Changing a minibinder against YqxD

The starting design is a helical minibinder of 88 residues that sits mainly with its first helix against the target, the UPF0178 protein YqxD from Marinococcus.

Target sequence: MTKKEPTVYVDADACPHKETIDTWGADKNMAIVFVASSAHASNKMYEAETVMVENEPEAADMYIWNHVSAGDLVIADDHGLAAIALEKGASVLSFRGKRWKKGDEEWLLAGRYAGVLAKQGKQRVKGPKAISPEERQRFFEGLKVFETGDSASKW

Starting design: SHKLEILILLFILRIIFRYLGYKKALKEAEEFAKMSPEELRKTLIKNLKESGISDKLYDEPVSIIKSYSDEAFEEFKKVLKFIVEANR

Structure prediction before any mutation:
């Protein structure tokens, strides 16, 4: 049986690990696609392909939805995109190193339960905490687990 | 279980509602919760196509809406009812 080579899709506008992902992908000959909007275009040159999408809400997510296949990896924090990727049979790695899998849907749903229809009212929203060295290590470990091709059992 | 389907249908609502204000989104969700699965499929597809996303991008969401079972839509409607009531 010939396995299809996986592609790694990255929600690049939000991702703090682009250089790590690019270096890892080049080292492991991994197909990487950074998905970025035109509003956040970077002058940084990466070995990985960059796909530019329209500067519209959800455009990067829609691109990934239309391209991800079973066995691929999606790197993103958005829980809706995570659900899409899991439904398509892909693996999901969050920016803080959480490896999402089938069976985690309840936790994903809880985090996004009211997101579409949140109760009206201004709330002070704490900005996300900076990614800790432990989280960076956890993120890198997720890449290492994925590269083994054994993510179905180890993820 | 239909939890994954619910998540994806909620994401489709996020696309449809992306330019709507909060109160209008709740009103629309309440109306969706009253529809049969067949009516809801048709309405979601129509709203998605009218939402202003590129024609190239809605094939996957439309395929998903058509493929999910009536049971998945009934569970989705229960979640919508819960959300509407919690935010009334």
């Amino acid at each position: 049986m010939t396995k299809k080579e996986p592609t790694v899709y990255v929600d690049a506008d939000a991702c703090p690990h682009k250089e790590t992902i690019d270096t890892w992908g080049a080292d492991k000959n991994m197909a990487i696609v950074f998905v970025a909007s035109s509003a956040h275009a970077s002058n940084k040159m990466y070995e990985a392909e960059t796909v530019m999408v329209e500067n519209e809400p959800e455009a990067a997510d829609m691109y990934i939805w239309n391209h991800v296949s079973a066995g691929d990896l999606v790197i993103a924090d958005d829980h809706g995109l995570a659900a899409i990727a899991l439904e398509k049979g892909a693996s999901v790695l969050s920016f803080r190193g959480k490896r999402w899998k089938k069976g985690d849907e309840e936790w994903l749903l809880a985090g996004r339960y009211a997101g579409v229809l949140a109760k009206q009212g201004k709330q002070r929203v704490k900005g996300p905490k900076a990614i800790s060295p432990e989280e960076r290590q956890r993120f890198f470990e997720g890449l290492k687990v994925f590269e083994t091709g054994d993510s179905a059992s180890k993820w | 279980s239909h939890k994954l389907e619910i998540l994806i249908l909620l994401f489709i609502l996020r696309i449809i509602f992306r330019y709507l204000g909060y109160k209008k989104a709740l009103k629309e969700a309440e109306e969706f919760a009253k529809m049969s699965p067949e009516e809801l499929r048709k309405t979601l597809i129509k709203n998605l196509k009218e939402s202003g996303i590129s024609d190239k991008l809605y094939d996957e969401p439309v395929s998903i809406i058509k493929s999910y079972s009536d049971e998945a839509f009934e569970e989705f409607k229960k979640v919508l009812k819960f959300i509407v009531e919690a935010n009334r």

Along that helix, the binder's L4, L7, I8 and F11 cover a patch that includes the target's W65, G80, A83 and I84, while the binder's R14 reaches a group of acidic side chains. Farther along the chain, the binder's L57 and P61 rest against target M62. All structures and outcomes here come from computer predictions, evaluated at the interface, and none is measured. Each candidate is made from the best design so far, called the template, and is compared with it. Changes are always in the binder.

1. Q: I15, in the first helix, lies against the target's E58 and M62. What does I15P do? A: The candidate comes out behind in the prediction. Proline keeps the contact with E58 but loses M62, and the binder's Y19 and I83 also lose contacts. Proline has no backbone NH to donate to a helix, so it probably disturbs the main binding helix.

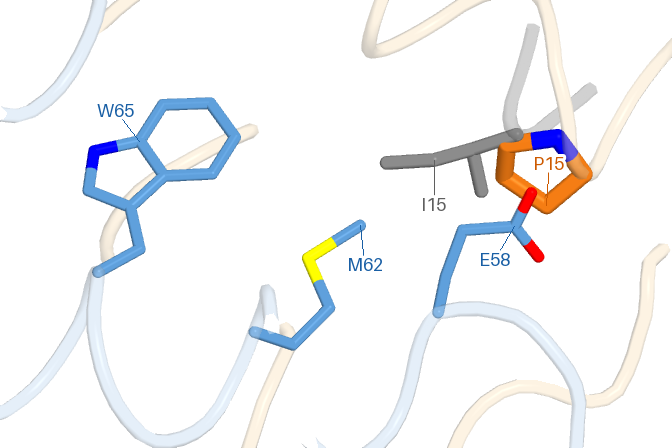
I15P with target E58, M62 and W65; in the close-ups, the old side chain is gray, the new one orange and target residues blue. Each close-up shows one of several predicted models, with close polar atoms joined by dashes; the discussion ignores those that don't recur across predictions.

2. Q: I12, also in the first helix, touches target W65. How does I12V fare? A: It ranks about level with the template, which stays. Valine still reaches the tryptophan, so the extra carbon of isoleucine seems to add little here.

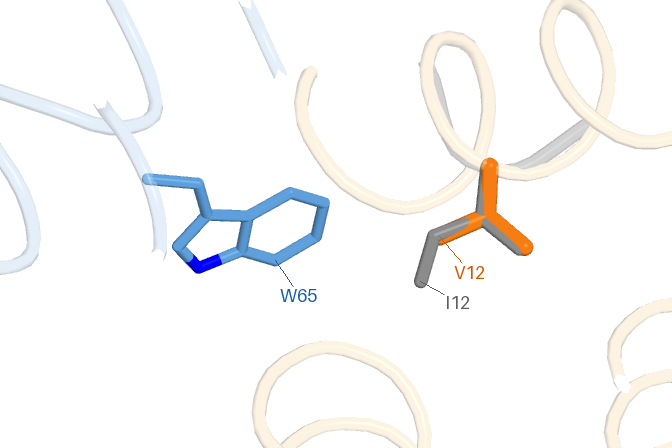
I12V beside target W65.

3. Q: K3, at the start of the first helix, forms a salt bridge with target E106, and A29 in the second helix grazes target L117. What follows from K3R with A29M? A: The prediction is essentially unchanged, and neither change is kept. R3 lies against the target's E105 and E106 without the salt bridge, and M29 finds no lasting contact. The changes could each be neutral or could offset one another.

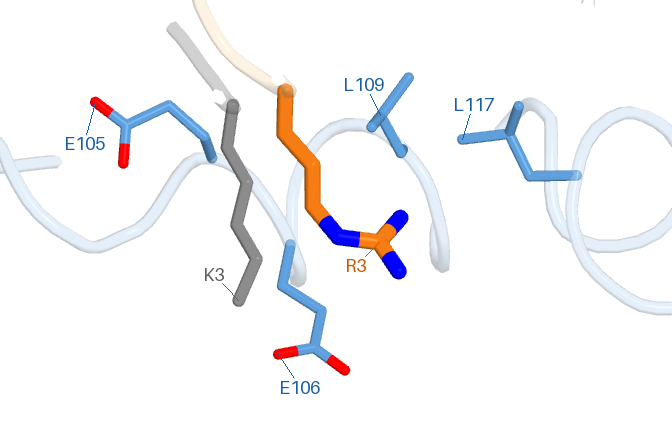
K3R with target E105, E106, L109 and L117.

4. Q: In the first helix, R14 forms salt bridges with the target's E58, D61 and D78, and R18 rests on target P57 and E58. What happens with R14F and R18I together? A: The candidate ranks far lower and cannot be placed on the target with confidence. Hydrophobic side chains cannot pair with carboxylates, so the loss of positive charge beside this acidic patch is a likely cause, though the share of each change is unknown.

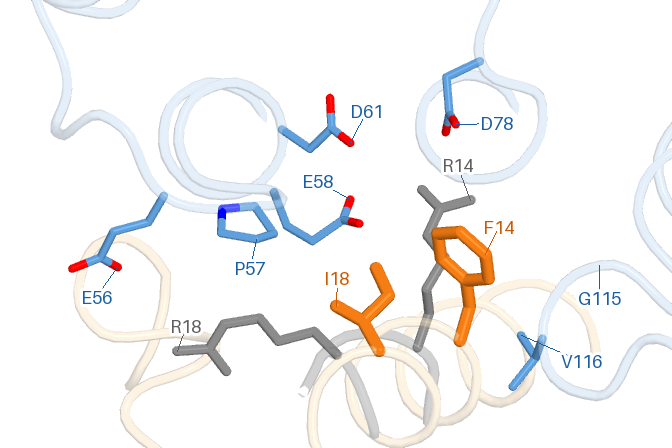
R14F and R18I laid onto the template's pose, with target residues including E58, D61 and D78.

5. Q: Y68 sits in a loop and only brushes target E87. Where does Y68H rank? A: It ranks lower than the template. Histidine makes no persistent contact with the target. Elsewhere, binder I8 leaves target W65 and binder L57 gains packing on target N66, but these small shifts do not clearly explain the result.

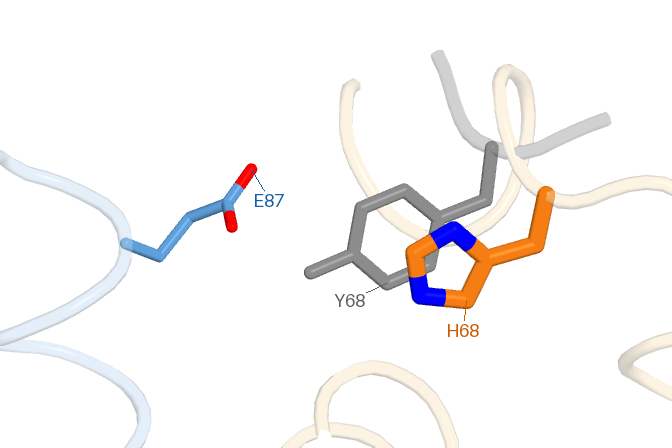
Y68H near target E87.

6. Q: F11, midway along the first helix, packs against the target's D61, W65, G80 and I84. What is the effect of F11H? A: The candidate roughly ties with the template and is not adopted. Histidine forms a hydrogen bond to D61 and keeps G80 and I84, but no longer touches W65. The polar gain may be cancelled by the smaller ring's poorer packing.

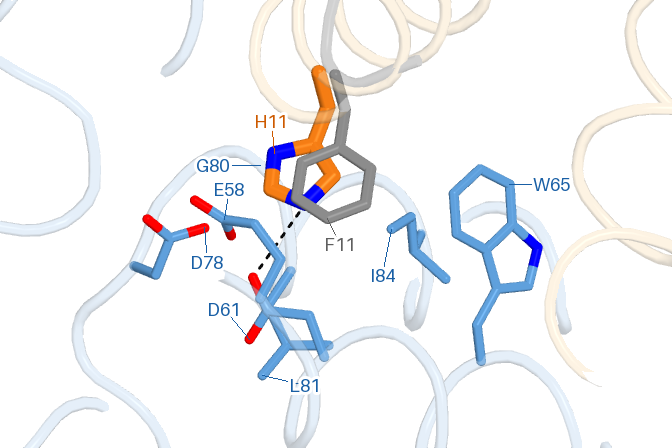
F11H among target residues including D61, W65, G80 and I84.

7. Q: The template still has F11 against the target's D61, W65, G80 and I84. How does F11Y compare? A: It comes out far ahead in the prediction and becomes the template. Y11 keeps those contacts, hydrogen-bonds to D61, reaches target L81 and Y113, and makes a backbone hydrogen bond with Y113. Nearby, binder R18 gains a salt bridge with target E58. Tyrosine probably suits this partly greasy, partly acidic site because it combines the packing of phenylalanine with the hydrogen bonding seen with histidine.

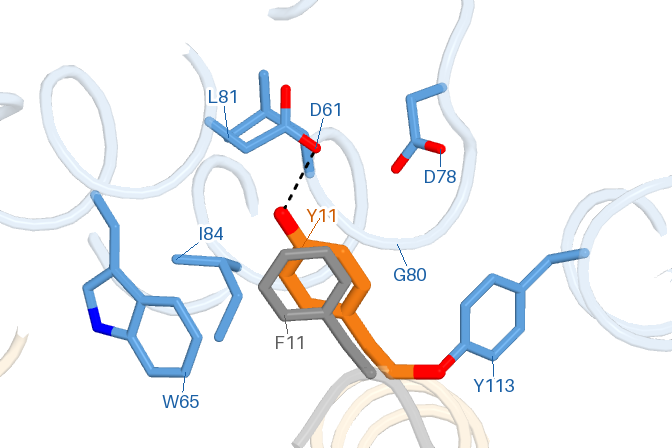
F11Y with target residues including D61, W65, L81, I84 and Y113.

8. Q: In the Y11 template, K3 rests against target E106. What does K3R do on its own? A: This candidate falls far behind, and the prediction settles on no reliable pose. The contacts do not explain so large an effect from a change that preserves charge. Since K3R was part of a neutral pair in candidate 3, its effect may depend on the rest of the binder.

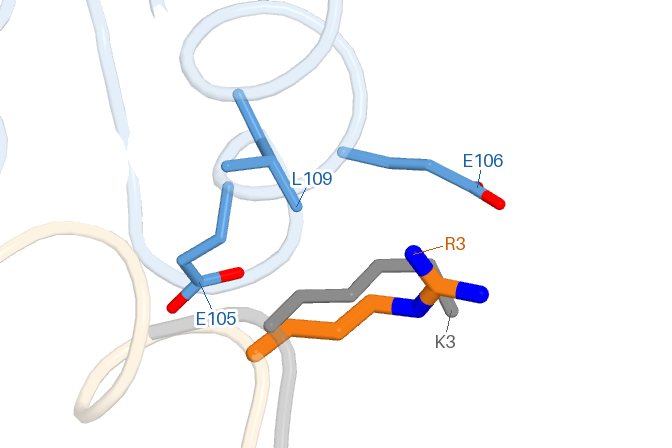
K3R with target E105, E106 and L109.

9. Q: L57, in a loop, packs against the target's M62 and W65. How does L57I fare? A: It ranks higher and is carried forward. I57 keeps M62, leaves W65 and meets the target's E54 and E56. The whole binder shifts: its K3 moves from target E106 to E87, its L4 reaches target K88, and its L7 gains target I84. Isoleucine branches closer to the backbone, which may favor this new seating, so the benefit need not be local.

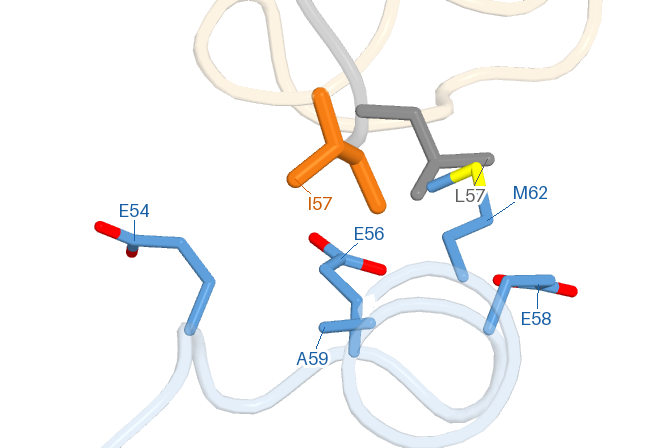
L57I with the old binder laid onto the new pose, showing target residues including E54, E56 and M62.

10. Q: L7 in the first helix contacts the target's A83, I84, E87 and L109, while the loop residue K56 forms a salt bridge with target E54. What comes of L7Y plus K56L? A: The pair ranks far lower, with no dependable placement on the target. Tyrosine may be too bulky for the space leucine fills, and L56 cannot make a salt bridge. Either change, or both, could be responsible.

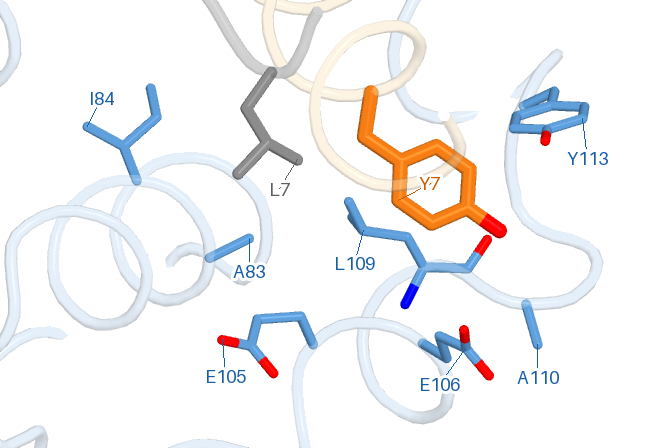
L7Y with target residues including A83, I84 and L109.

11. Q: I8 in the first helix touches target I84, and S54 in a loop touches target E56. What about I8F with S54Y? A: The candidate comes out far behind in the prediction, and its pose is uncertain. Both changes put a large ring where a smaller side chain already meets the target. Crowding is plausible, but it cannot be pinned on either position.

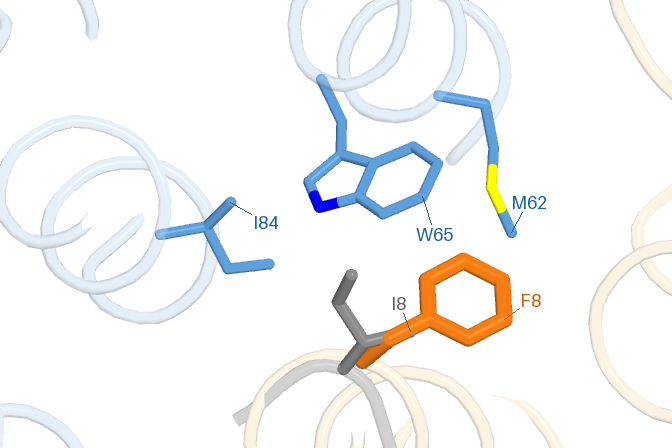
I8F with target M62, W65 and I84.

12. Q: Y11 hydrogen-bonds to target D61 and packs on target residues including W65, G80 and I84, while A25 in the second helix lies against target L117. How do Y11N and A25L do together? A: They rank far below the template, and no trustworthy pose emerges. Asparagine can form hydrogen bonds but lacks the ring shared by phenylalanine, histidine and tyrosine, so it may leave the site underfilled. Leucine may also crowd L117, and the two effects cannot be separated.

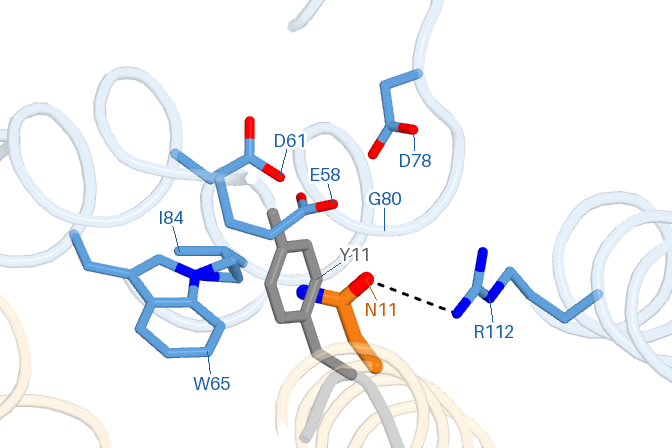
Y11N with target residues including D61, W65, G80 and I84.

13. Q: I8 rests on target I84, and R14 now forms salt bridges with the target's D61 and D78, close to the like charge of target R112. What results from I8L and R14Q? A: The prediction puts this candidate far behind. L8 keeps I84 and adds target W65. Q14 hydrogen-bonds to R112 and makes a backbone hydrogen bond with target Y113, but the salt bridges are gone. Losing them probably outweighs any relief from repulsion, although I8L may contribute too.

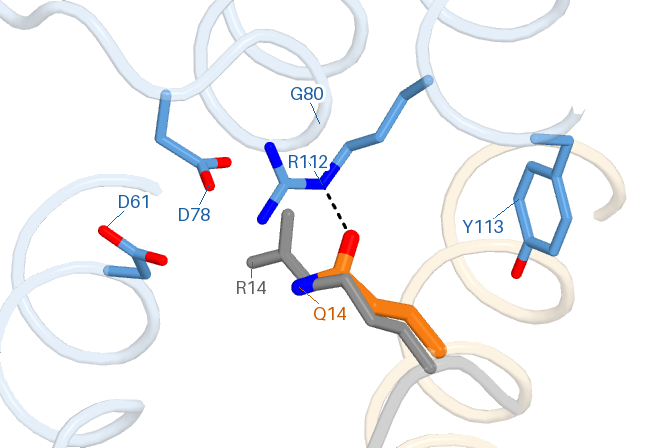
R14Q with target D61, D78, G80, R112 and Y113.

14. Q: A25 in the second helix sits against target L117. What does A25N do alone? A: It ranks far lower, and the binder's position becomes uncertain. Asparagine is larger, more polar and less inclined to form a helix than alanine, so it may fit poorly against leucine or unsettle the binder's fold. Along with candidate 12, this suggests limited room here.

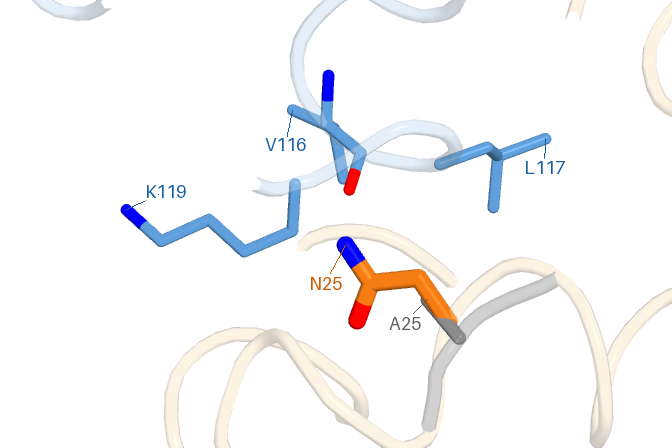
A25N laid onto the template's pose, with target V116, L117 and K119.

15. Q: R14 pairs with the target's D61 and D78, and R18 pairs with target E58. Where do R14K and R18E leave the candidate? A: They leave it far behind in the prediction. K14 retains the salt bridge to D78 but not to D61, and E18 brings a negative charge close to E58. Binder L10 and Y11 also lose backbone hydrogen bonds with target Y113. Lysine probably spans the aspartates less well than arginine's broad charged group, and E18 likely adds repulsion, but neither change is tested alone.

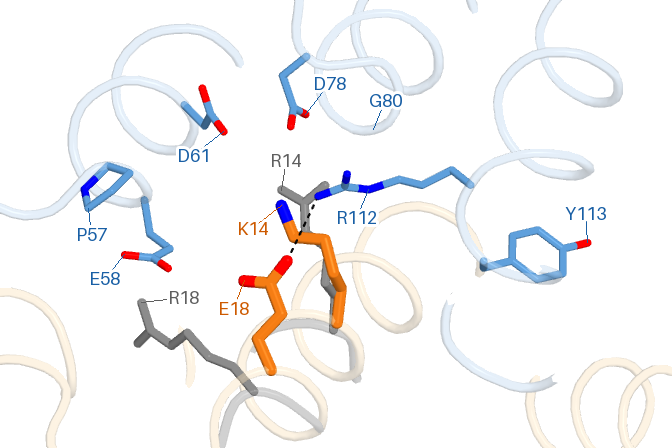
R14K and R18E with target residues including E58, D61 and D78.

16. Q: K3 now lies against target E87, and the loop residue Y19 has no lasting contact with the target. What happens with K3R and Y19K? A: The candidate comes out ahead, and both changes are kept. R3 adds a salt bridge with E87, while K19 stays free of steady contacts. The backbone hydrogen bonds from binder L10 and Y11 to target Y113 are lost. Arginine may suit position 3 now that it faces E87, unlike in candidates 3 and 8. However, K19 also adds positive charge toward an acidic surface, so neither change can take sole credit.

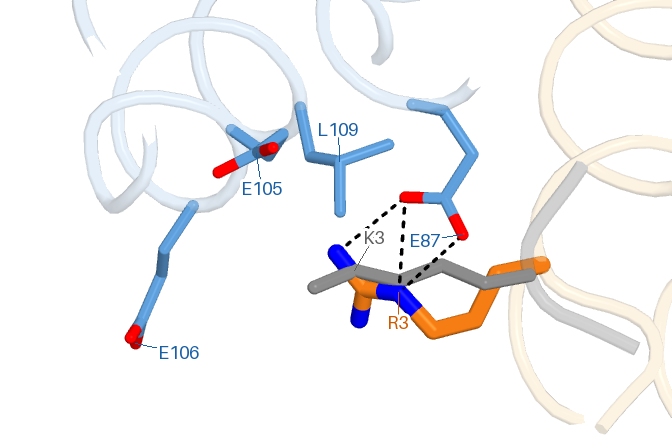
K3R with target E87, E105, E106 and L109.

The best design overall is candidate 16, which carries K3R, F11Y, Y19K and L57I. It ranks far higher than the starting design, and its interface is predicted with confidence.

Final design: SHRLEILILLYILRIIFRKLGYKKALKEAEEFAKMSPEELRKTLIKNLKESGISDKIYDEPVSIIKSYSDEAFEEFKKVLKFIVEANR

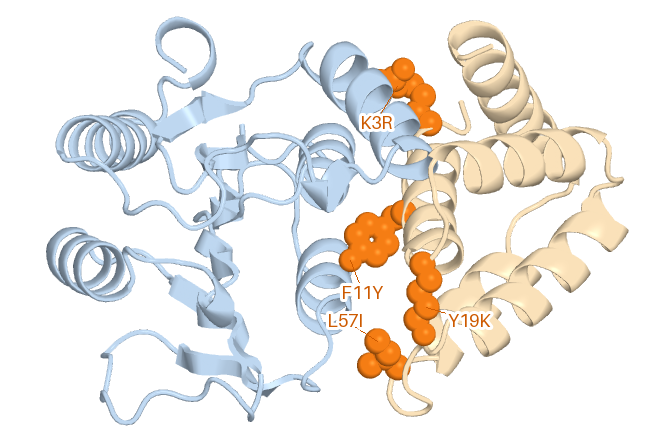
The final complex, with the target pale blue, the binder pale orange and side chains that differ from the start as orange spheres.

Against this target, the predictions favor an unbroken first helix that offers both hydrophobic packing and positive charge. The clearest preference is for tyrosine at binder position 11, packing against the target's W65, G80 and I84 while hydrogen-bonding to D61. Arginines at binder positions 14 and 18 match the target's D61, D78 and E58, although the evidence comes from paired changes. Aliphatic side chains at binder positions 4, 7 and 8 cover the surface around target I84 and E87.

Around this core, the predictions favor isoleucine at binder position 57 and a small alanine at 25. They support keeping K56 opposite target E54 more tentatively, and favor R3 opposite target E87 only in the shifted pose and alongside K19. They weigh against proline in the first helix, neutral or acidic replacements for the central arginines, and histidine at binder position 68. Bulky rings at binder positions 7, 8 and 54 are also suspect, though each appears only alongside another change.